Biochemist: The target is the pyrroloquinoline quinone biosynthesis peptide chaperone PqqD, from Alphaproteobacteria: MTAQAPIGSDSKPRLPRGVRLKYDETRGEWLLLAPERVIKLDSIAVEILKRCDGNAGFDAIVDDLVAQFSAERGRVETDVRALLGELAAKRMVDL

The starting binder is a nanobody, numbered sequentially along its chain: EVQLLESGGGLVQPGGSLRLSCAASGRTFSNHPMGWFRQAPGKGREFVATIRALFGATYYGDSVKGRFTISRDNSKNTAYLQMNSLRAEDTAVYYCAAAEDVAVRGLEPEDYDYWGQGTQVTVSS

Where do they meet?

Structural biologist: The binder's CDR2 and CDR3 face a largely helical patch of the target, where Ile44, Phe69, Val76 and Leu83 lie among charged residues, beside a strand and loop spanning Ile39 to Asp42. Every structure and binding effect here is computed, not measured.

Biochemist: The first trial combines R52K, L54Y and A103F. What do the original residues touch?

Structural biologist: In CDR2, Arg52 forms a salt bridge with the target's Asp42, and Leu54 nestles against its Ile44, Ala45, Ile48, Asp79 and Leu83. In CDR3, Ala103 hydrogen-bonds to Asp42, backbone to backbone. The variant scores below the start, which remains the incumbent, our best so far. No reliable pose emerges; the aromatic rings may crowd the interface.

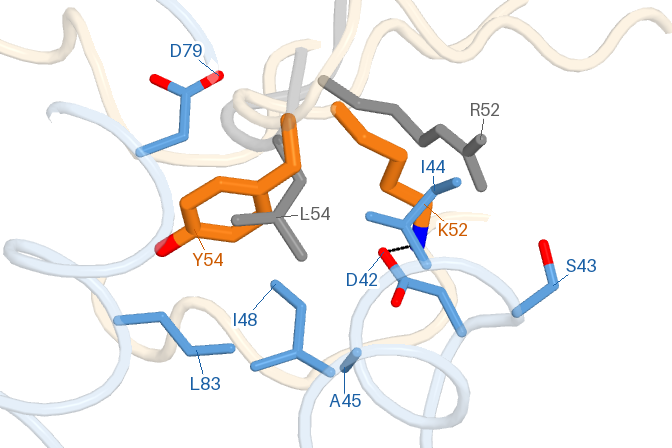
L54Y and R52K near Asp42, Ile44 and Leu83, with old side chains gray, new ones orange and target residues blue. Throughout, dashed lines are the polar contacts of just the one model drawn; the description keeps to bonds found in a majority of the models.

Biochemist: What about F55S, G56D and E100L?

Structural biologist: Phe55 rests against the target's Ile44, Phe69, Val76 and Asp79, while Gly56 and Glu100 only graze the surface. This set is inferior by the score, with an uncertain pose. Losing the ring's hydrophobic contact is a plausible cause.

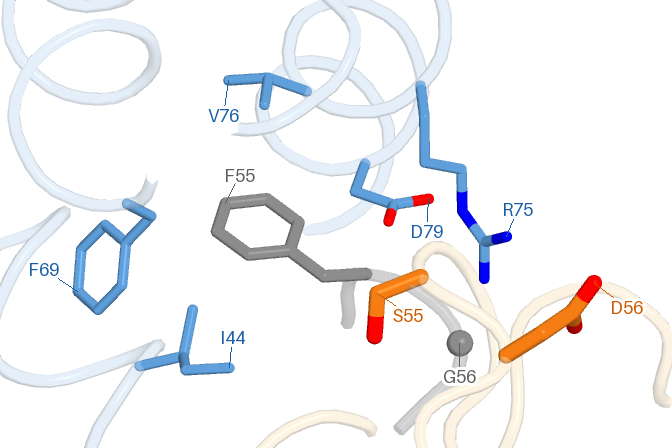
F55S and G56D overlaid on the incumbent's pose, near Ile44, Phe69 and Arg75.

Biochemist: And A57T alone?

Structural biologist: Ala57, in CDR2, has no lasting target contact. The mutation scores far above the incumbent and is kept. Threonine makes no steady contact either, but the binder's Arg105 gains a backbone hydrogen bond with the target's Lys40, and Arg52 loses its salt bridge. The effect may be indirect, through loop shape.

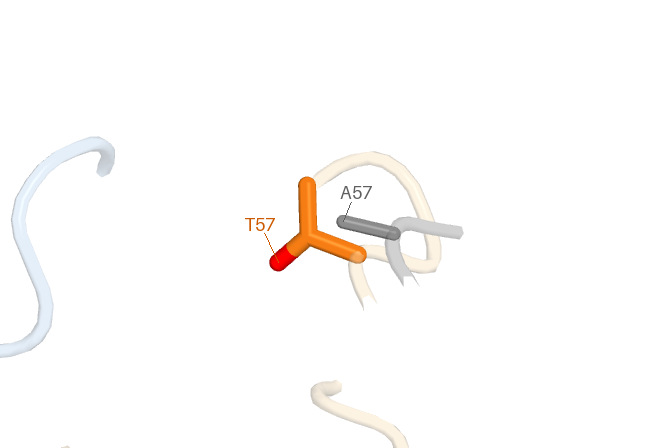
A57T, with no target residue close enough to draw.

Biochemist: What happens with R52Q, G56D and D101S?

Structural biologist: Arg52 leans on the target's Asp42, Gly56 brushes its Arg75, and Asp101 touches Ile39 and pairs with Lys90. The result is far superior by the score, and all three carry forward. Gln52 still meets Asp42, Asp56 forms a salt bridge with Arg75, and Ser101 hydrogen-bonds to Glu86. A neutral hydroxyl may suit that acidic neighbor better than a carboxylate, though the credit cannot be divided.

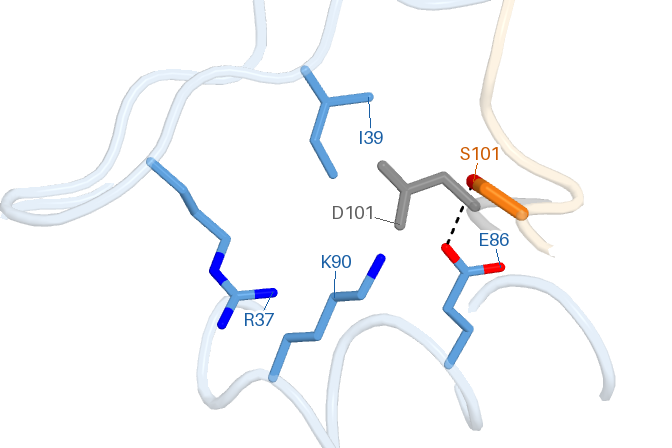
D101S near Ile39, Glu86 and Lys90.

Biochemist: How do H32Y, D56G and T57P fare?

Structural biologist: His32, in CDR1, touches the target's Met1, Asp56 pairs with its Arg75, and Thr57 skims Ile44. The variant scores about level with the incumbent, which stays. Tyr32 and Pro57 make no steady contact, and the Arg75 bridge disappears. That bridge may be dispensable, or the other mutations may compensate.

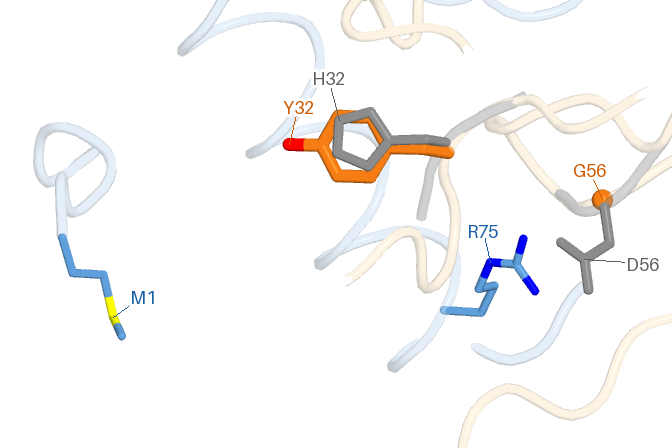
D56G and H32Y with Arg75 and Met1.

Biochemist: What does A53Y do?

Structural biologist: Ala53, in CDR2, hydrogen-bonds through its backbone to the target's Arg75. Tyrosine scores below it. The bond survives and the ring reaches Asp79 and Ala82, but the binder's Val102 loses Ala82. The ring may simply displace a useful contact.

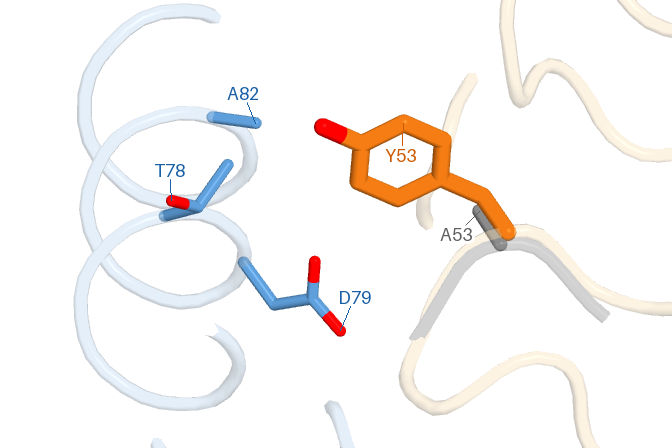
A53Y near Thr78, Asp79 and Ala82.

Biochemist: And Q52G with G106A?

Structural biologist: Gln52 lies against the target's Asp42; Gly106, in CDR3, has no steady partner. The pair is superior by the score and becomes the incumbent. Neither new residue holds a target contact, yet the binder's Tyr59 gains a hydrogen bond to Asp42, its Ala103 one to Glu86, and its Asp111 a salt bridge with Lys40. Arg105 loses its bridge to the target's Glu29. Perhaps the loops settle differently.

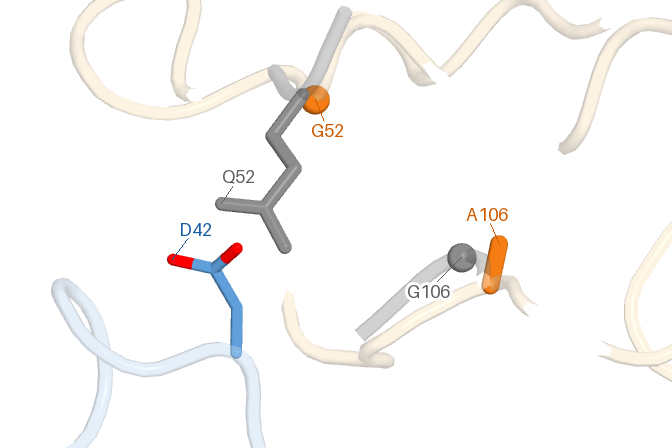
Q52G and G106A, shown with Asp42.

Biochemist: What about L54V and D111E?

Structural biologist: Leu54 contacts the target's Ile44, Ala45, Asp79 and Leu83, and Asp111 pairs with its Lys40. Conservative as both look, they score far below the incumbent, without a dependable pose. Valine may fall short of the hydrophobic patch, or glutamate may misplace the charge.

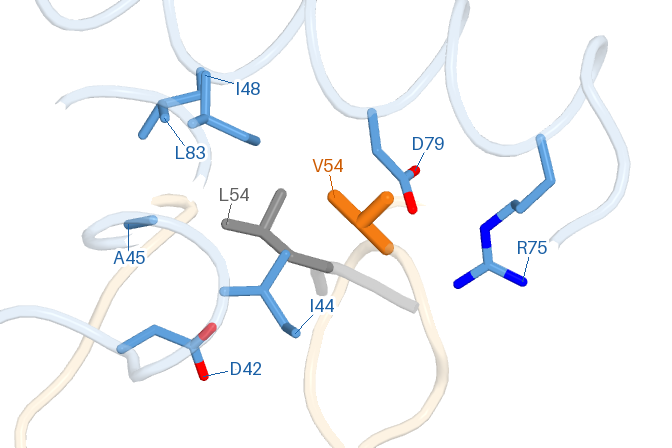
L54V overlaid on the incumbent's pose, near Ile44, Ala45 and Leu83.

Biochemist: How about S101G with R105F?

Structural biologist: Ser101 hydrogen-bonds to the target's Glu86, while Arg105 bonds to its Lys40 backbone and lies along Asp42. By the score, this is far inferior. Phe105 keeps the backbone bond and covers Lys40 through Asp42, but Gly101 hardly reaches Glu86, and the binder's Tyr59 loses Asp42. Added packing may be a poor trade for those polar contacts.

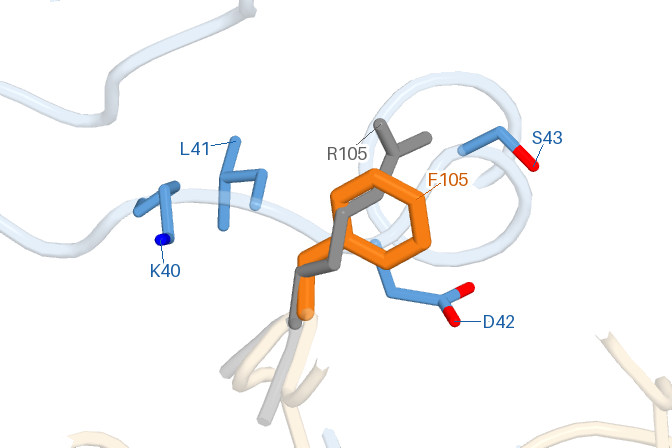
R105F beside Lys40, Leu41 and Asp42.

Biochemist: What about D56V by itself?

Structural biologist: Asp56 makes the salt bridge to the target's Arg75. Valine scores far below it. The bridge goes, as does the binder's Ala103 bond to Glu86, although Thr57 gains contacts. Since a glycine variant held level, charge may be only part of it: a branched, hydrophobic residue could suit this loop position poorly.

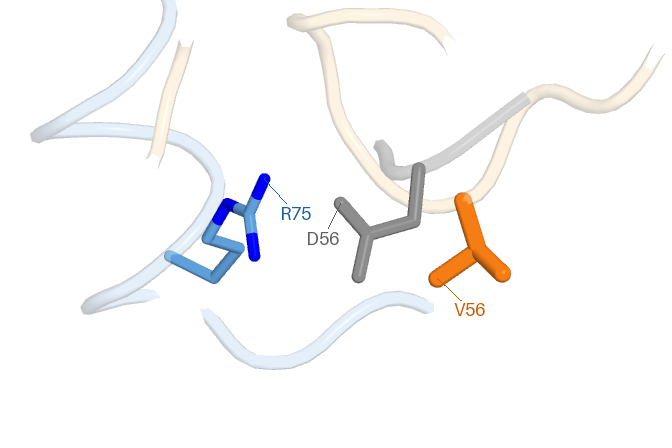
D56V with Arg75.

Biochemist: And F55W, A103H and V104S?

Structural biologist: Phe55 occupies its hydrophobic patch, Ala103's backbone bonds to the target's Asp42 and Glu86, and Val104 lightly touches Ile39, Lys40 and Asp42. The combination is far inferior by the score. His103 and Ser104 add contacts around Lys40, but Trp55 misses Phe69, the binder's Leu54 leaves Leu83, and its Arg105 loses the backbone bond. The larger rings may unseat both loops.

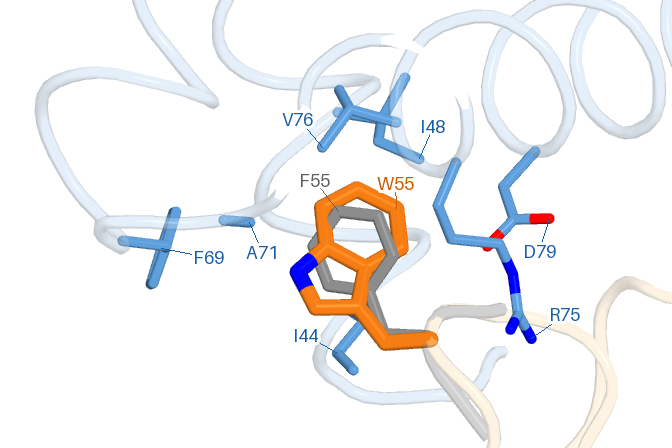
F55W among Ile44, Phe69, Val76 and Asp79.

Biochemist: What comes of L54P, F55Y and V102N?

Structural biologist: Leu54 and Phe55 cover the patch around the target's Ile44. Val102, in CDR3, sits on its Ala82 and Leu83, with a backbone bond to Glu86. The variant scores far below the incumbent and cannot be placed with confidence. Proline could distort the loop, and the others bring polar groups to nonpolar surfaces.

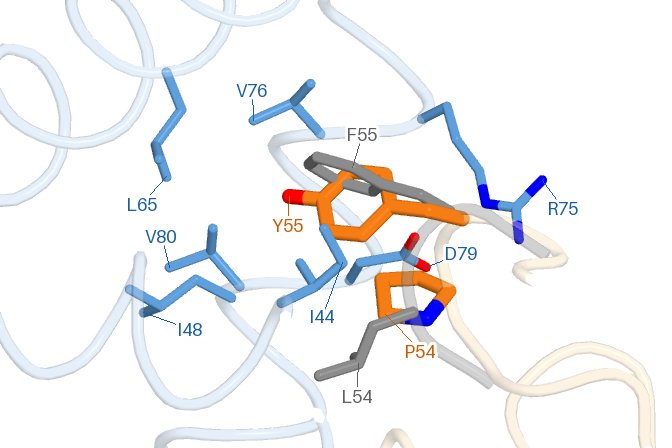
F55Y and L54P overlaid on the incumbent's pose, near Ile44, Ile48 and Val76.

Biochemist: And L54Q, F55L and S101R?

Structural biologist: These replace the same hydrophobic pair and the serine bonded to the target's Glu86. The result is far inferior by the score, its pose unresolved. Weaker hydrophobic packing is plausible, as is arginine clashing in charge with the target's Lys90.

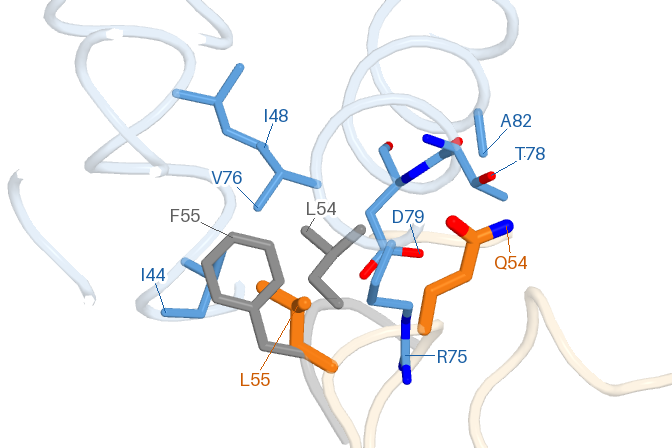
L54Q and F55L overlaid on the incumbent's pose, near Ile44, Val76 and Asp79.

Biochemist: What about S101Q with R105H?

Structural biologist: Ser101 engages the target's Glu86, and Arg105 its Lys40 and Asp42. This pair scores below the incumbent. His105 keeps the backbone bond and spreads along Lys40 to Asp42, but Gln101 only skirts Glu86, and the binder's Ala53 loses Arg75. Glutamine may be too long to reproduce serine's bond.

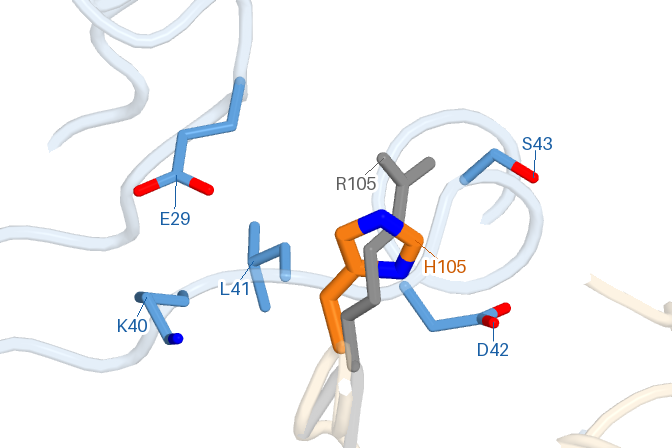
R105H near Lys40, Leu41 and Asp42.

Biochemist: And A103L alone?

Structural biologist: Ala103 uses its backbone to reach the target's Asp42 and Glu86. Leucine proves far inferior by the score. It packs against Ile39, Leu83, Glu86 and Leu87, yet the Glu86 hydrogen bond vanishes, along with the binder's Asp111 bridge to Lys40. Its bulk probably shifts CDR3.

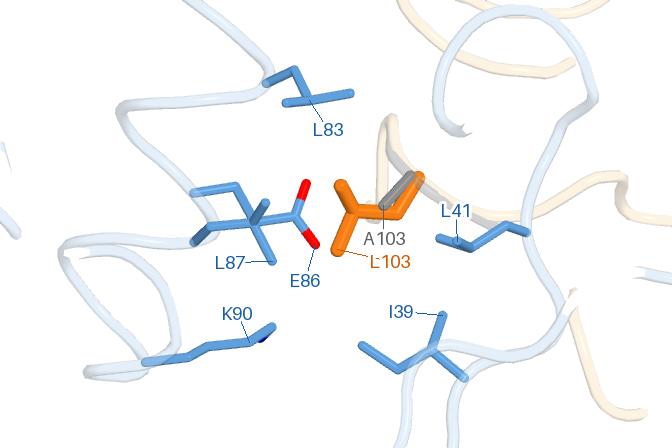
A103L among Ile39, Leu83, Glu86 and Leu87.

Biochemist: How do L54I and F55I compare?

Structural biologist: Leu54 spans the target's Ile44 to Leu83 patch, and Phe55 reaches its Phe69, Val76 and Asp79. The isoleucines score below them. Most contacts persist and Ile54 adds Ile48, but Ile55 stops packing against Asp79, and the binder's Ala103 loses its Glu86 bond. Shape seems to matter beyond hydrophobicity.

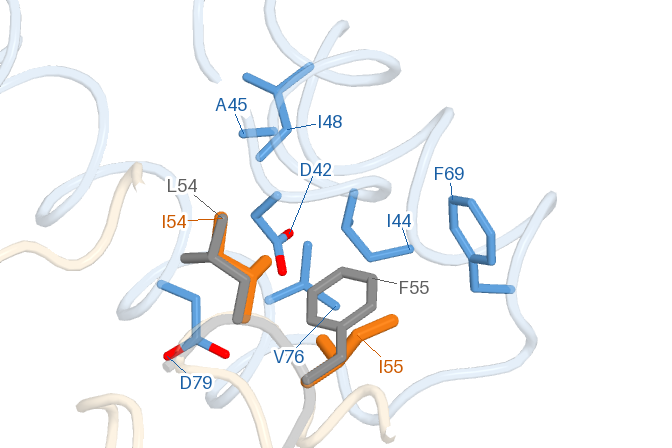
L54I and F55I near Ile44, Ile48, Phe69 and Val76.

Biochemist: What about F29L, F55G and V102A?

Structural biologist: Phe29, in CDR1, has no steady target contact, whereas Phe55 meets the target's Phe69 patch and Val102 its Ala82 and Leu83. The variant falls far below the incumbent by the score, with no trustworthy pose. Trimming hydrophobic contacts from both loops is the likely reason.

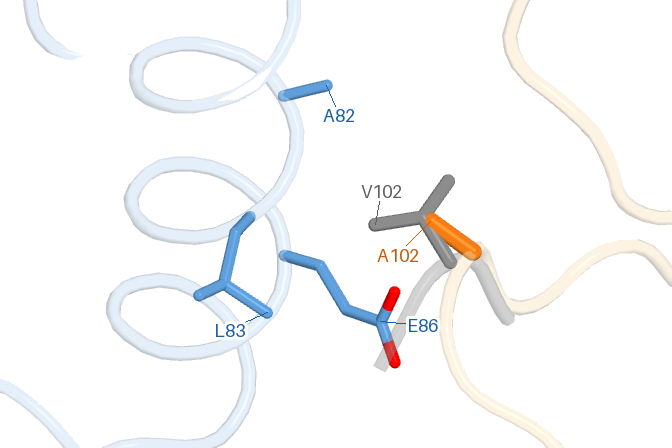
V102A overlaid on the incumbent's pose, near Ala82, Leu83 and Glu86.

Biochemist: Which design is best overall?

Structural biologist: The one carrying R52G, G56D, A57T, D101S and G106A. It scores far above the start, with a confidently predicted interface: EVQLLESGGGLVQPGGSLRLSCAASGRTFSNHPMGWFRQAPGKGREFVATIGALFDTTYYGDSVKGRFTISRDNSKNTAYLQMNSLRAEDTAVYYCAAAESVAVRALEPEDYDYWGQGTQVTVSS

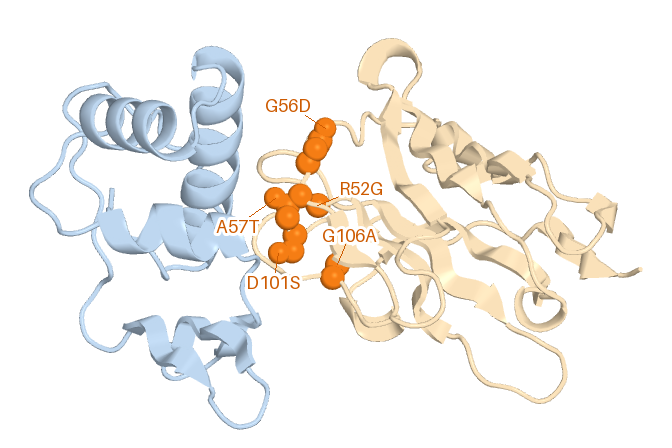
The final complex, with the target pale blue, the binder pale orange and the side chains that differ from the start as orange spheres.

Biochemist: So what does this target want from a binder?

Structural biologist: The predictions favor a hydrophobic center of Leu54, Phe55 and Val102, covering the target's Ile44, Phe69, Val76 and Leu83. Every variant altering that center scores lower, though always with several mutations at once. Around it they favor the binder's Asp56 facing Arg75, Tyr59 bonding to Asp42 and Ser43, Ser101 to Glu86, and Asp111 to Lys40, with backbone bonds from Ala53, Ala103 and Arg105. Thr57 is favored without steady contact, as are Gly52 and Ala106 together.

They disfavor bulk at binder positions 53 and 103, valine at 56, and extra packing bought at the cost of hydrogen bonds.